# Side-chain substitutions in a minibinder against a GIY-YIG nuclease family protein

A cysteine in a loop is the most distinctive residue of this site on the target, a GIY-YIG nuclease family protein from Bacillota. The site also takes in the helix before that loop, a short strand and a second loop. All structures and binding changes described here were predicted by computer rather than measured.

Target sequence: MKFYRYLYVGDTVRNPGRVKWKLKHHAGVQVYVITLAPSPDQLEIFHSAYLKQKFYRYHPPIVVGIAASHNEAVEIVIKMTQECLKTLGNCDLKEFLKRKANKR

Starting design, a 94-residue minibinder: MSVKERLVELVAEKLSGGDLEEAQRVLRAMLRAFEKHGPKPGSASGETVLLRSLEQQSGEEASETVLKFLEALVPYMSDSLAESFIEAVKKDVS

Predicted starting complex, target first:
């Protein structure tokens, strides 16, 4: 599993470095992840427990955000949309995240 | 009252009942109006995740989400985009 270069972290996530380590090593952390799915067309929000499924072992997603609750994950997507509007003038979050990762 | 203030008040009133279906309709209307000003019709990857997220929320949570979404966008909207949002919201809920 890979993490987005500019990972969005919810304000209530304590110890995000440890959370990333636990996600990477499947160590049982309970958070919500915002993922750029292996399919080219979809951002998703789901509980980190779903990362244990075989599908995600064979098709590891890119984690673009982590949050302590579903509502906090939704707030991150809203923040992403605000940033997208500010910089691109649209709501294409996938293109926004792609362009942001390729800067510098 | 500015166009942006009229938009926020319209949406807040439409969402005051805490109804999930109304929140979904309002969000969908705003996203359609937003899409008209984007570079590609149907570039909806963020749109889809927000709409799906409302399905996992109560009507009150969904109403708050839609209002927060609007309030986050307002500082970066043109008056023309805000008018498009007003028209879309009025059309879809009438």

In the starting model, binder helices 3 and 4 lay against the target helix running from H70 to K86. Helix 3 also reached target Q42 and L43, while binder F34 and P39 met the loop holding the cysteine, C91. Each mutant was made from the best design so far and compared with it.

## T48R

Binder T48, in helix 3, had no consistent contact with the target. Predicted affinity increased with arginine there, and T48R was carried forward.

The arginine found no steady partner in this model either. Nearby, however, binder S43 gained a backbone-to-backbone hydrogen bond with target D92, and binder S45 bonded to the backbone of target L93. The benefit may have been indirect, through the positioning of this stretch of the binder.

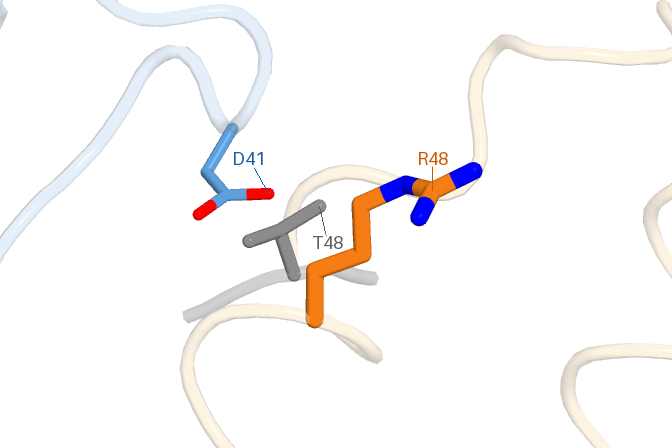
T48R is shown with the old side chain in gray, the new one in orange and target D41 in blue. In every panel, a dashed line is a polar contact in that particular model; the text goes by what most predictions agree on, which may be fewer bonds.

## L50D

Binder L50, also in helix 3, rested against target V77 and I78. Aspartate was predicted to be severely damaging, so leucine stayed.

The mutant could not be placed reliably on the target. A likely reason is that burying a carboxylate against aliphatic side chains strips away its water and offers nothing in return.

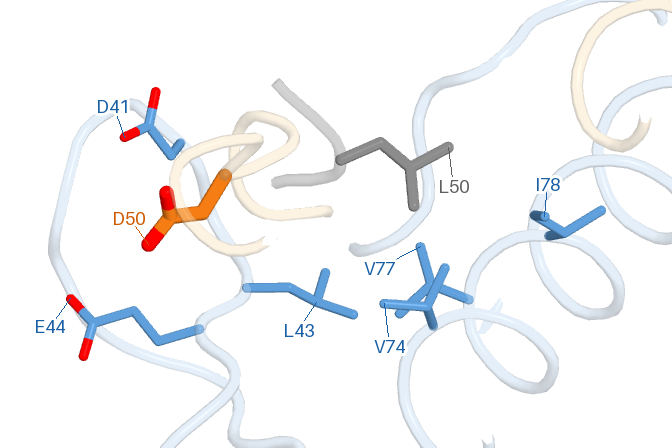
L50D is overlaid on the earlier design's pose, with target residues including L43, V74, V77 and I78.

## L50K

Lysine was tried in place of the same leucine against target V77 and I78. Predicted affinity was far lower, and the substitution was dropped.

Again, no dependable binding arrangement emerged. Since both charges fared badly, the trouble was probably charge of either sign on a hydrophobic patch.

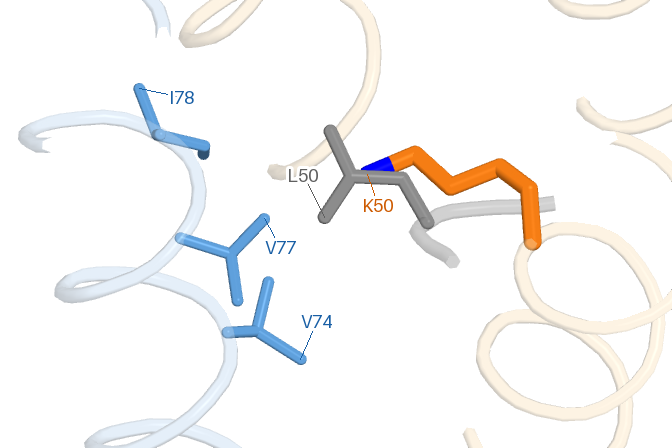
L50K is superimposed on the earlier design's pose beside target V74, V77 and I78.

## L50I

This mutant exchanged the leucine on target V77 and I78 for its isomer, isoleucine. It outperformed the best design so far in silico, and L50I joined T48R.

Binder I50 touched only target V77, and binder S45 lost its bond to target L93, so the contacts do not explain the gain. Branching closer to the backbone may simply have suited the space.

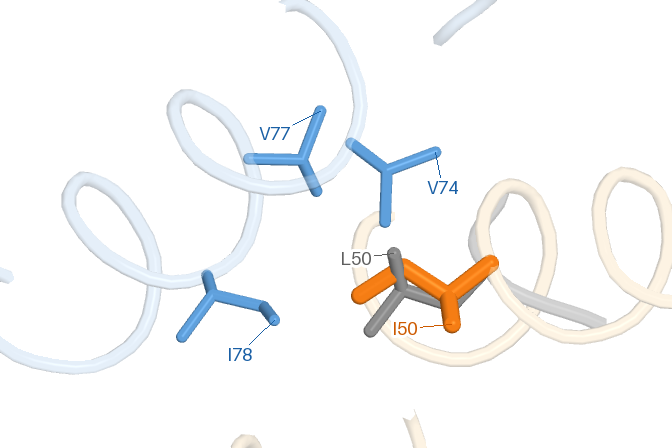
L50I is shown with target V74, V77 and I78.

## E47F

Binder E47, in helix 3, lay against target C91 and was changed to phenylalanine. The predicted effect was positive, and the best design so far now carried E47F, T48R and L50I.

F47 kept the cysteine contact, plausibly because an aromatic ring suits a sulfur-containing side chain better than a carboxylate does. Binder P39 also gained contact with target G89, and binder S45 with target Q42, including a hydrogen bond. Binder K40 lost its salt bridge to target D92, and binder V49 its contact with target E44.

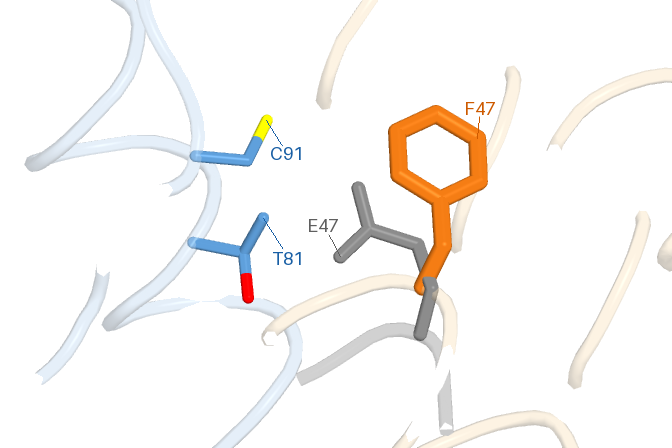
E47F is shown with target T81 and C91.

## S43H

Histidine replaced binder S43, a loop residue touching target D92. Predicted affinity was essentially unchanged, and serine stayed.

H43 formed a hydrogen bond with target C91, but through backbone atoms on both sides, so the ring itself apparently added little.

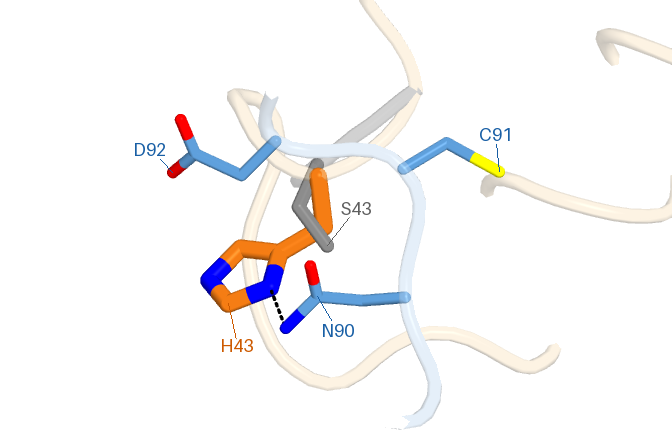
S43H is shown with target N90, C91 and D92.

## S45A

Binder S45, in helix 3, was by now hydrogen-bonded to target Q42 and to the backbones of target C91 and L93. Alanine was predicted to be tolerated, with no advantage, and was not kept.

A45 lay against target Q42 and L93 without those bonds, and binder F47 lost contact with target C91. The serine's bonds may have been worth little more than the bonds to water they replaced.

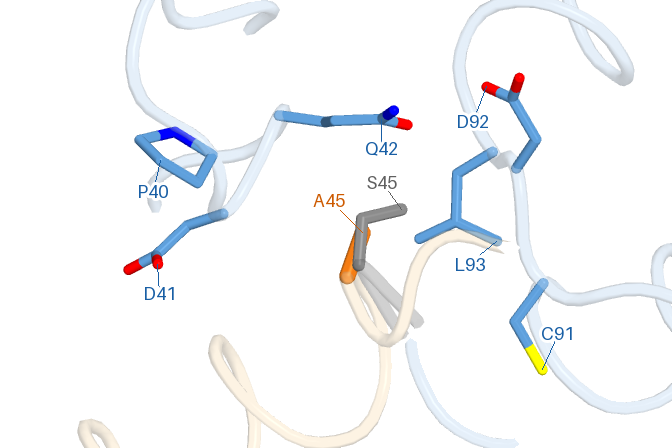
S45A is shown among target residues including Q42, C91 and L93.

## Q56R

Binder Q56, in helix 3, leaned on target H70. With arginine there, predicted affinity stayed about the same, and glutamine was retained.

R56 leaned on the same histidine, and its charge found no partner, which may be why little changed.

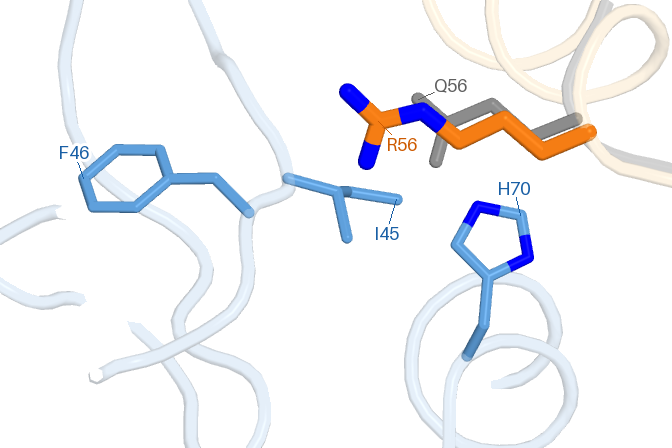
Q56R is shown with target I45, F46 and H70.

## R52S

Serine replaced binder R52, a helix 3 residue that formed a salt bridge with target D41. Predicted affinity decreased, so arginine stayed.

S52 made no lasting contact with the target. Binder S45 also lost its hold on target Q42, and binder R48 lost a contact it had by then acquired with target P40. A long, positive side chain at position 52 probably helped seat the binder against this loop.

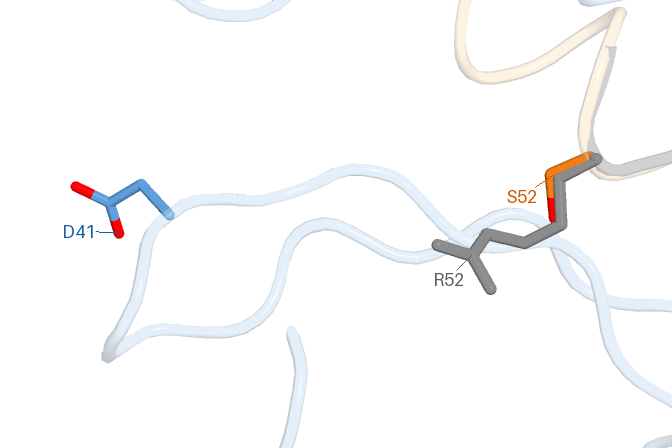
R52S is shown with target D41.

## R52K

The arginine paired with target D41 was next changed to lysine. The predicted effect was neutral, and R52 remained.

K52 only grazed the aspartate. Taken with the serine mutant, this suggests that length or nearby positive charge mattered more than a well-formed salt bridge.

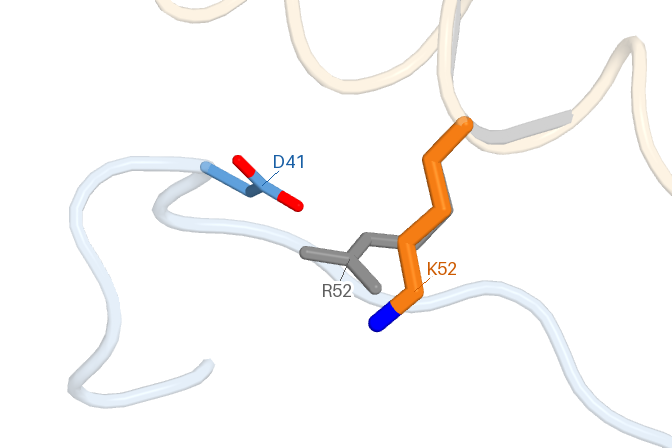
R52K is shown with target D41.

## T65V

Binder T65, in helix 4, only brushed target V74 and I78. Valine left predicted affinity about level and was not adopted.

V65 made firmer contact with target V74, while binder E61 lost its hydrogen bond to target N71. The two changes may have offset each other, or both may have been minor.

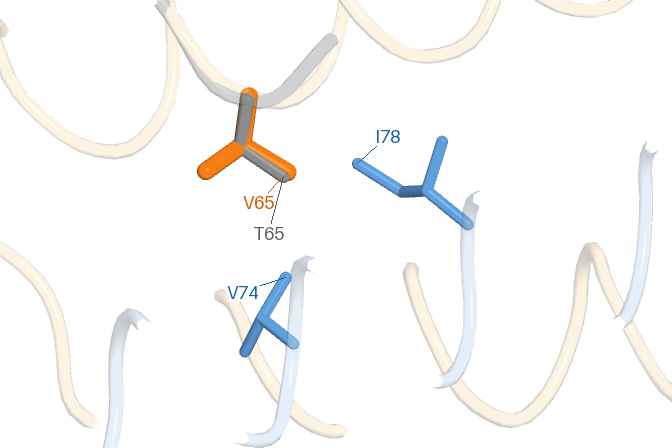
T65V is shown with target V74 and I78.

## L73I

Binder L73, in helix 4, sat against target T81, Q82 and L85. The isoleucine mutant performed on a par with the best design so far in silico, so leucine stayed.

Of those partners, I73 kept only L85, but binder I50 gained contact with target I78. The packing seems to have been redistributed along the target helix.

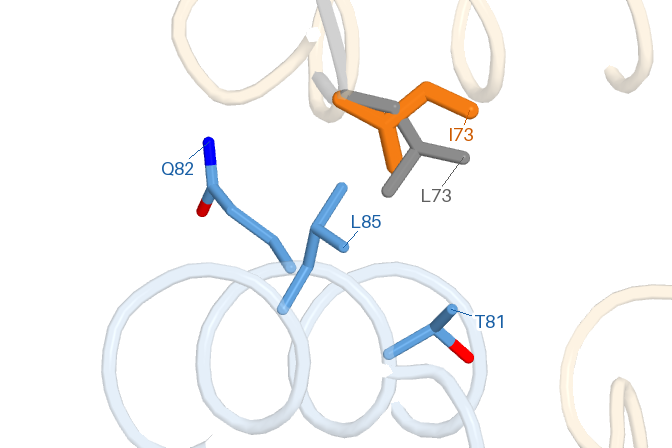
L73I is shown with target T81, Q82 and L85.

## S43A

Binder S43, beside target D92, was this time trimmed to alanine. Predicted affinity hardly moved, and the substitution was set aside.

A43 touched target N90 and D92 and made a backbone-to-backbone hydrogen bond with target C91. With serine, histidine and alanine all comparable, side-chain identity appeared to matter little here.

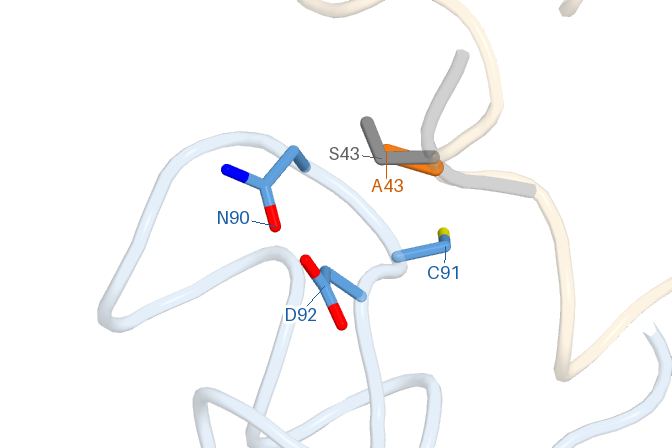
S43A is shown with target N90, C91 and D92.

## Q57E

Binder Q57, in the loop after helix 3, was hydrogen-bonded to target N71. Glutamate was predicted to be tolerated without benefit, and glutamine stayed.

E57 rested on target H70 instead, and binder E61 also lost its bond to target N71. The bonds to that asparagine therefore probably contributed little.

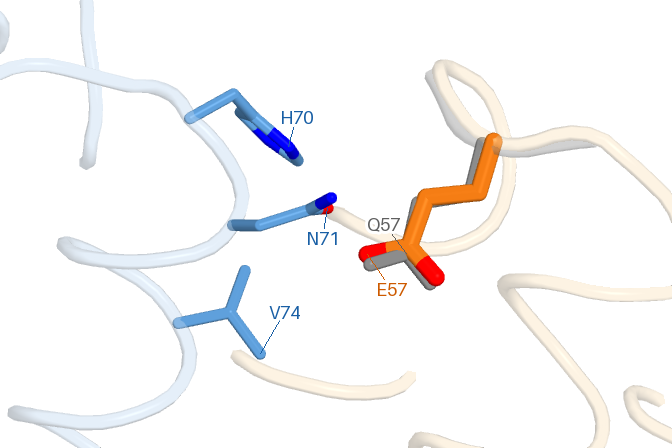
Q57E is shown with target H70, N71 and V74.

## I50W

Tryptophan replaced binder I50, which touched target V77. Predicted affinity decreased sharply, and isoleucine was retained.

The modelling gave no trustworthy placement for this mutant. Tryptophan is hydrophobic, so its size is the likelier problem: the rigid double ring may not have fitted between the helices.

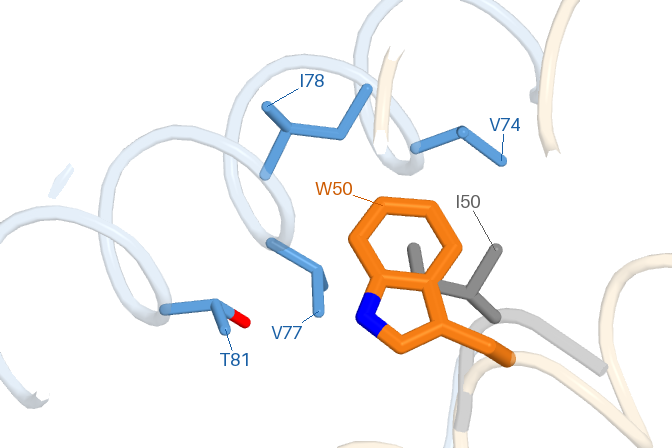
I50W is laid onto the earlier design's pose with target V74, V77, I78 and T81.

## Y76L

Binder Y76, in the loop after helix 4, covered target Q82, L85 and K86. Leucine gave much the same predicted affinity and was not carried forward.

L76 covered the same residues, suggesting that neither the ring nor its hydroxyl was essential. Elsewhere, binder F34 and I50 gained contacts with target L85 and I78, respectively, while binder R48 and L73 lost theirs with target P40 and T81.

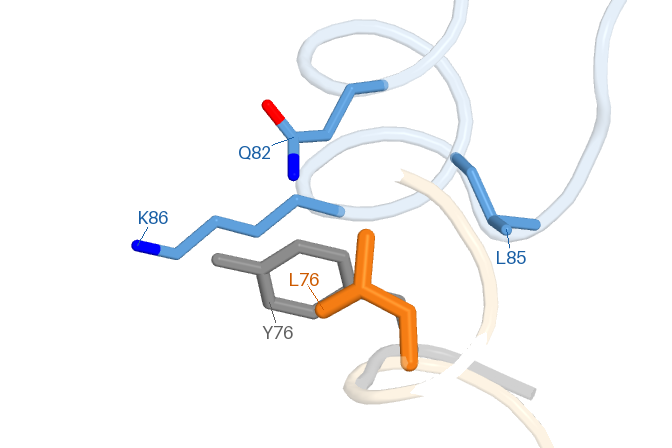
Y76L is shown with target Q82, L85 and K86.

## I50M

Binder I50, against target V77, was changed to methionine. There was no appreciable change in predicted affinity, so isoleucine stayed.

M50 reached target V74, V77 and I78, and binder S43 gained a backbone hydrogen bond with target D92. A flexible, uncharged chain could presumably adapt to the space, although touching more residues brought no advantage.

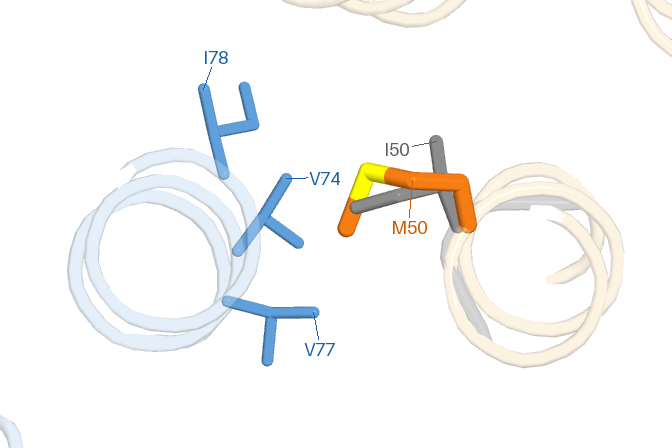
I50M is shown with target V74, V77 and I78.

## Q56L

Leucine replaced binder Q56 against target H70. The predicted effect was negligible, and glutamine remained.

L56 kept the histidine contact. Polar, charged and nonpolar side chains had all served equally, so this contact probably needed only some carbon surface.

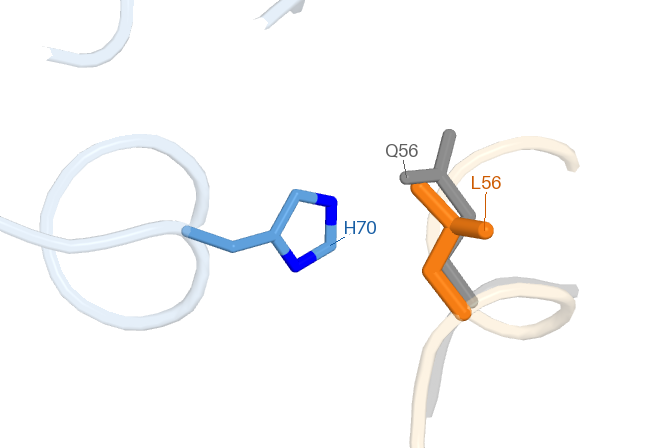
Q56L is shown with target H70.

## F69I

Binder F69, in helix 4, spanned target I78 and T81. The isoleucine mutant underperformed in silico, and phenylalanine was kept.

I69 still touched target I78 but no longer T81. The smaller, branched side chain likely lacked the ring's reach.

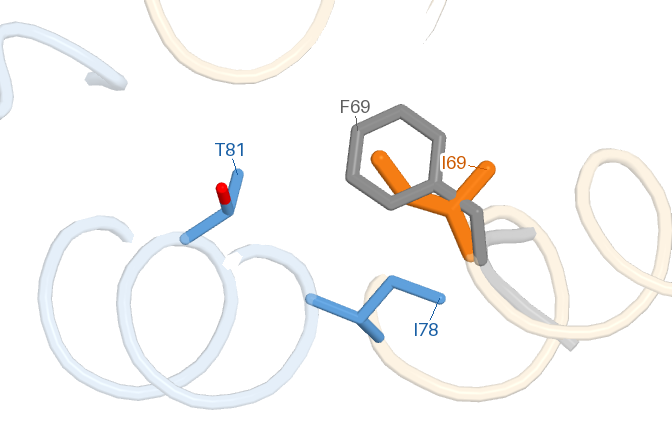
F69I is shown with target I78 and T81.

## The best design overall

The top-ranked design combined E47F, T48R and L50I. Its predicted affinity was far higher than that of the starting design, and its interface was modelled with confidence.

Final sequence: MSVKERLVELVAEKLSGGDLEEAQRVLRAMLRAFEKHGPKPGSASGFRVILRSLEQQSGEEASETVLKFLEALVPYMSDSLAESFIEAVKKDVS

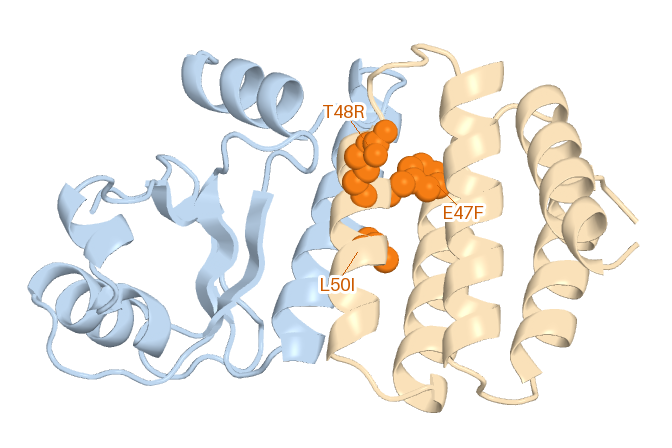
The whole final complex is shown with the target in pale blue, the binder in pale orange and the side chains from E47F, T48R and L50I as orange spheres.

## What this target wants from a binder

The predictions favor well-fitted hydrophobic packing along the target helix. Binder position 50, facing target V77, was the most sensitive of those tested. Isoleucine or methionine suited it best, followed by leucine, while charged residues and tryptophan's bulk are the things to avoid. At binder position 69, phenylalanine across target I78 and T81 was preferred to isoleucine.

At the target's loops, the predictions favor phenylalanine over glutamate at binder position 47, beside target C91, and arginine or lysine over serine at position 52, near target D41. Arginine was also preferred to threonine at binder position 48. It lay against target P40 and D41 in the final model, though its benefit appeared before those contacts did.

Binder positions 43, 45, 56, 57, 65, 73 and 76 accepted the substitutions tried, even where hydrogen bonds were lost. Overall, the predictions favor matching side-chain size and polarity at the sensitive positions over simply adding contacts.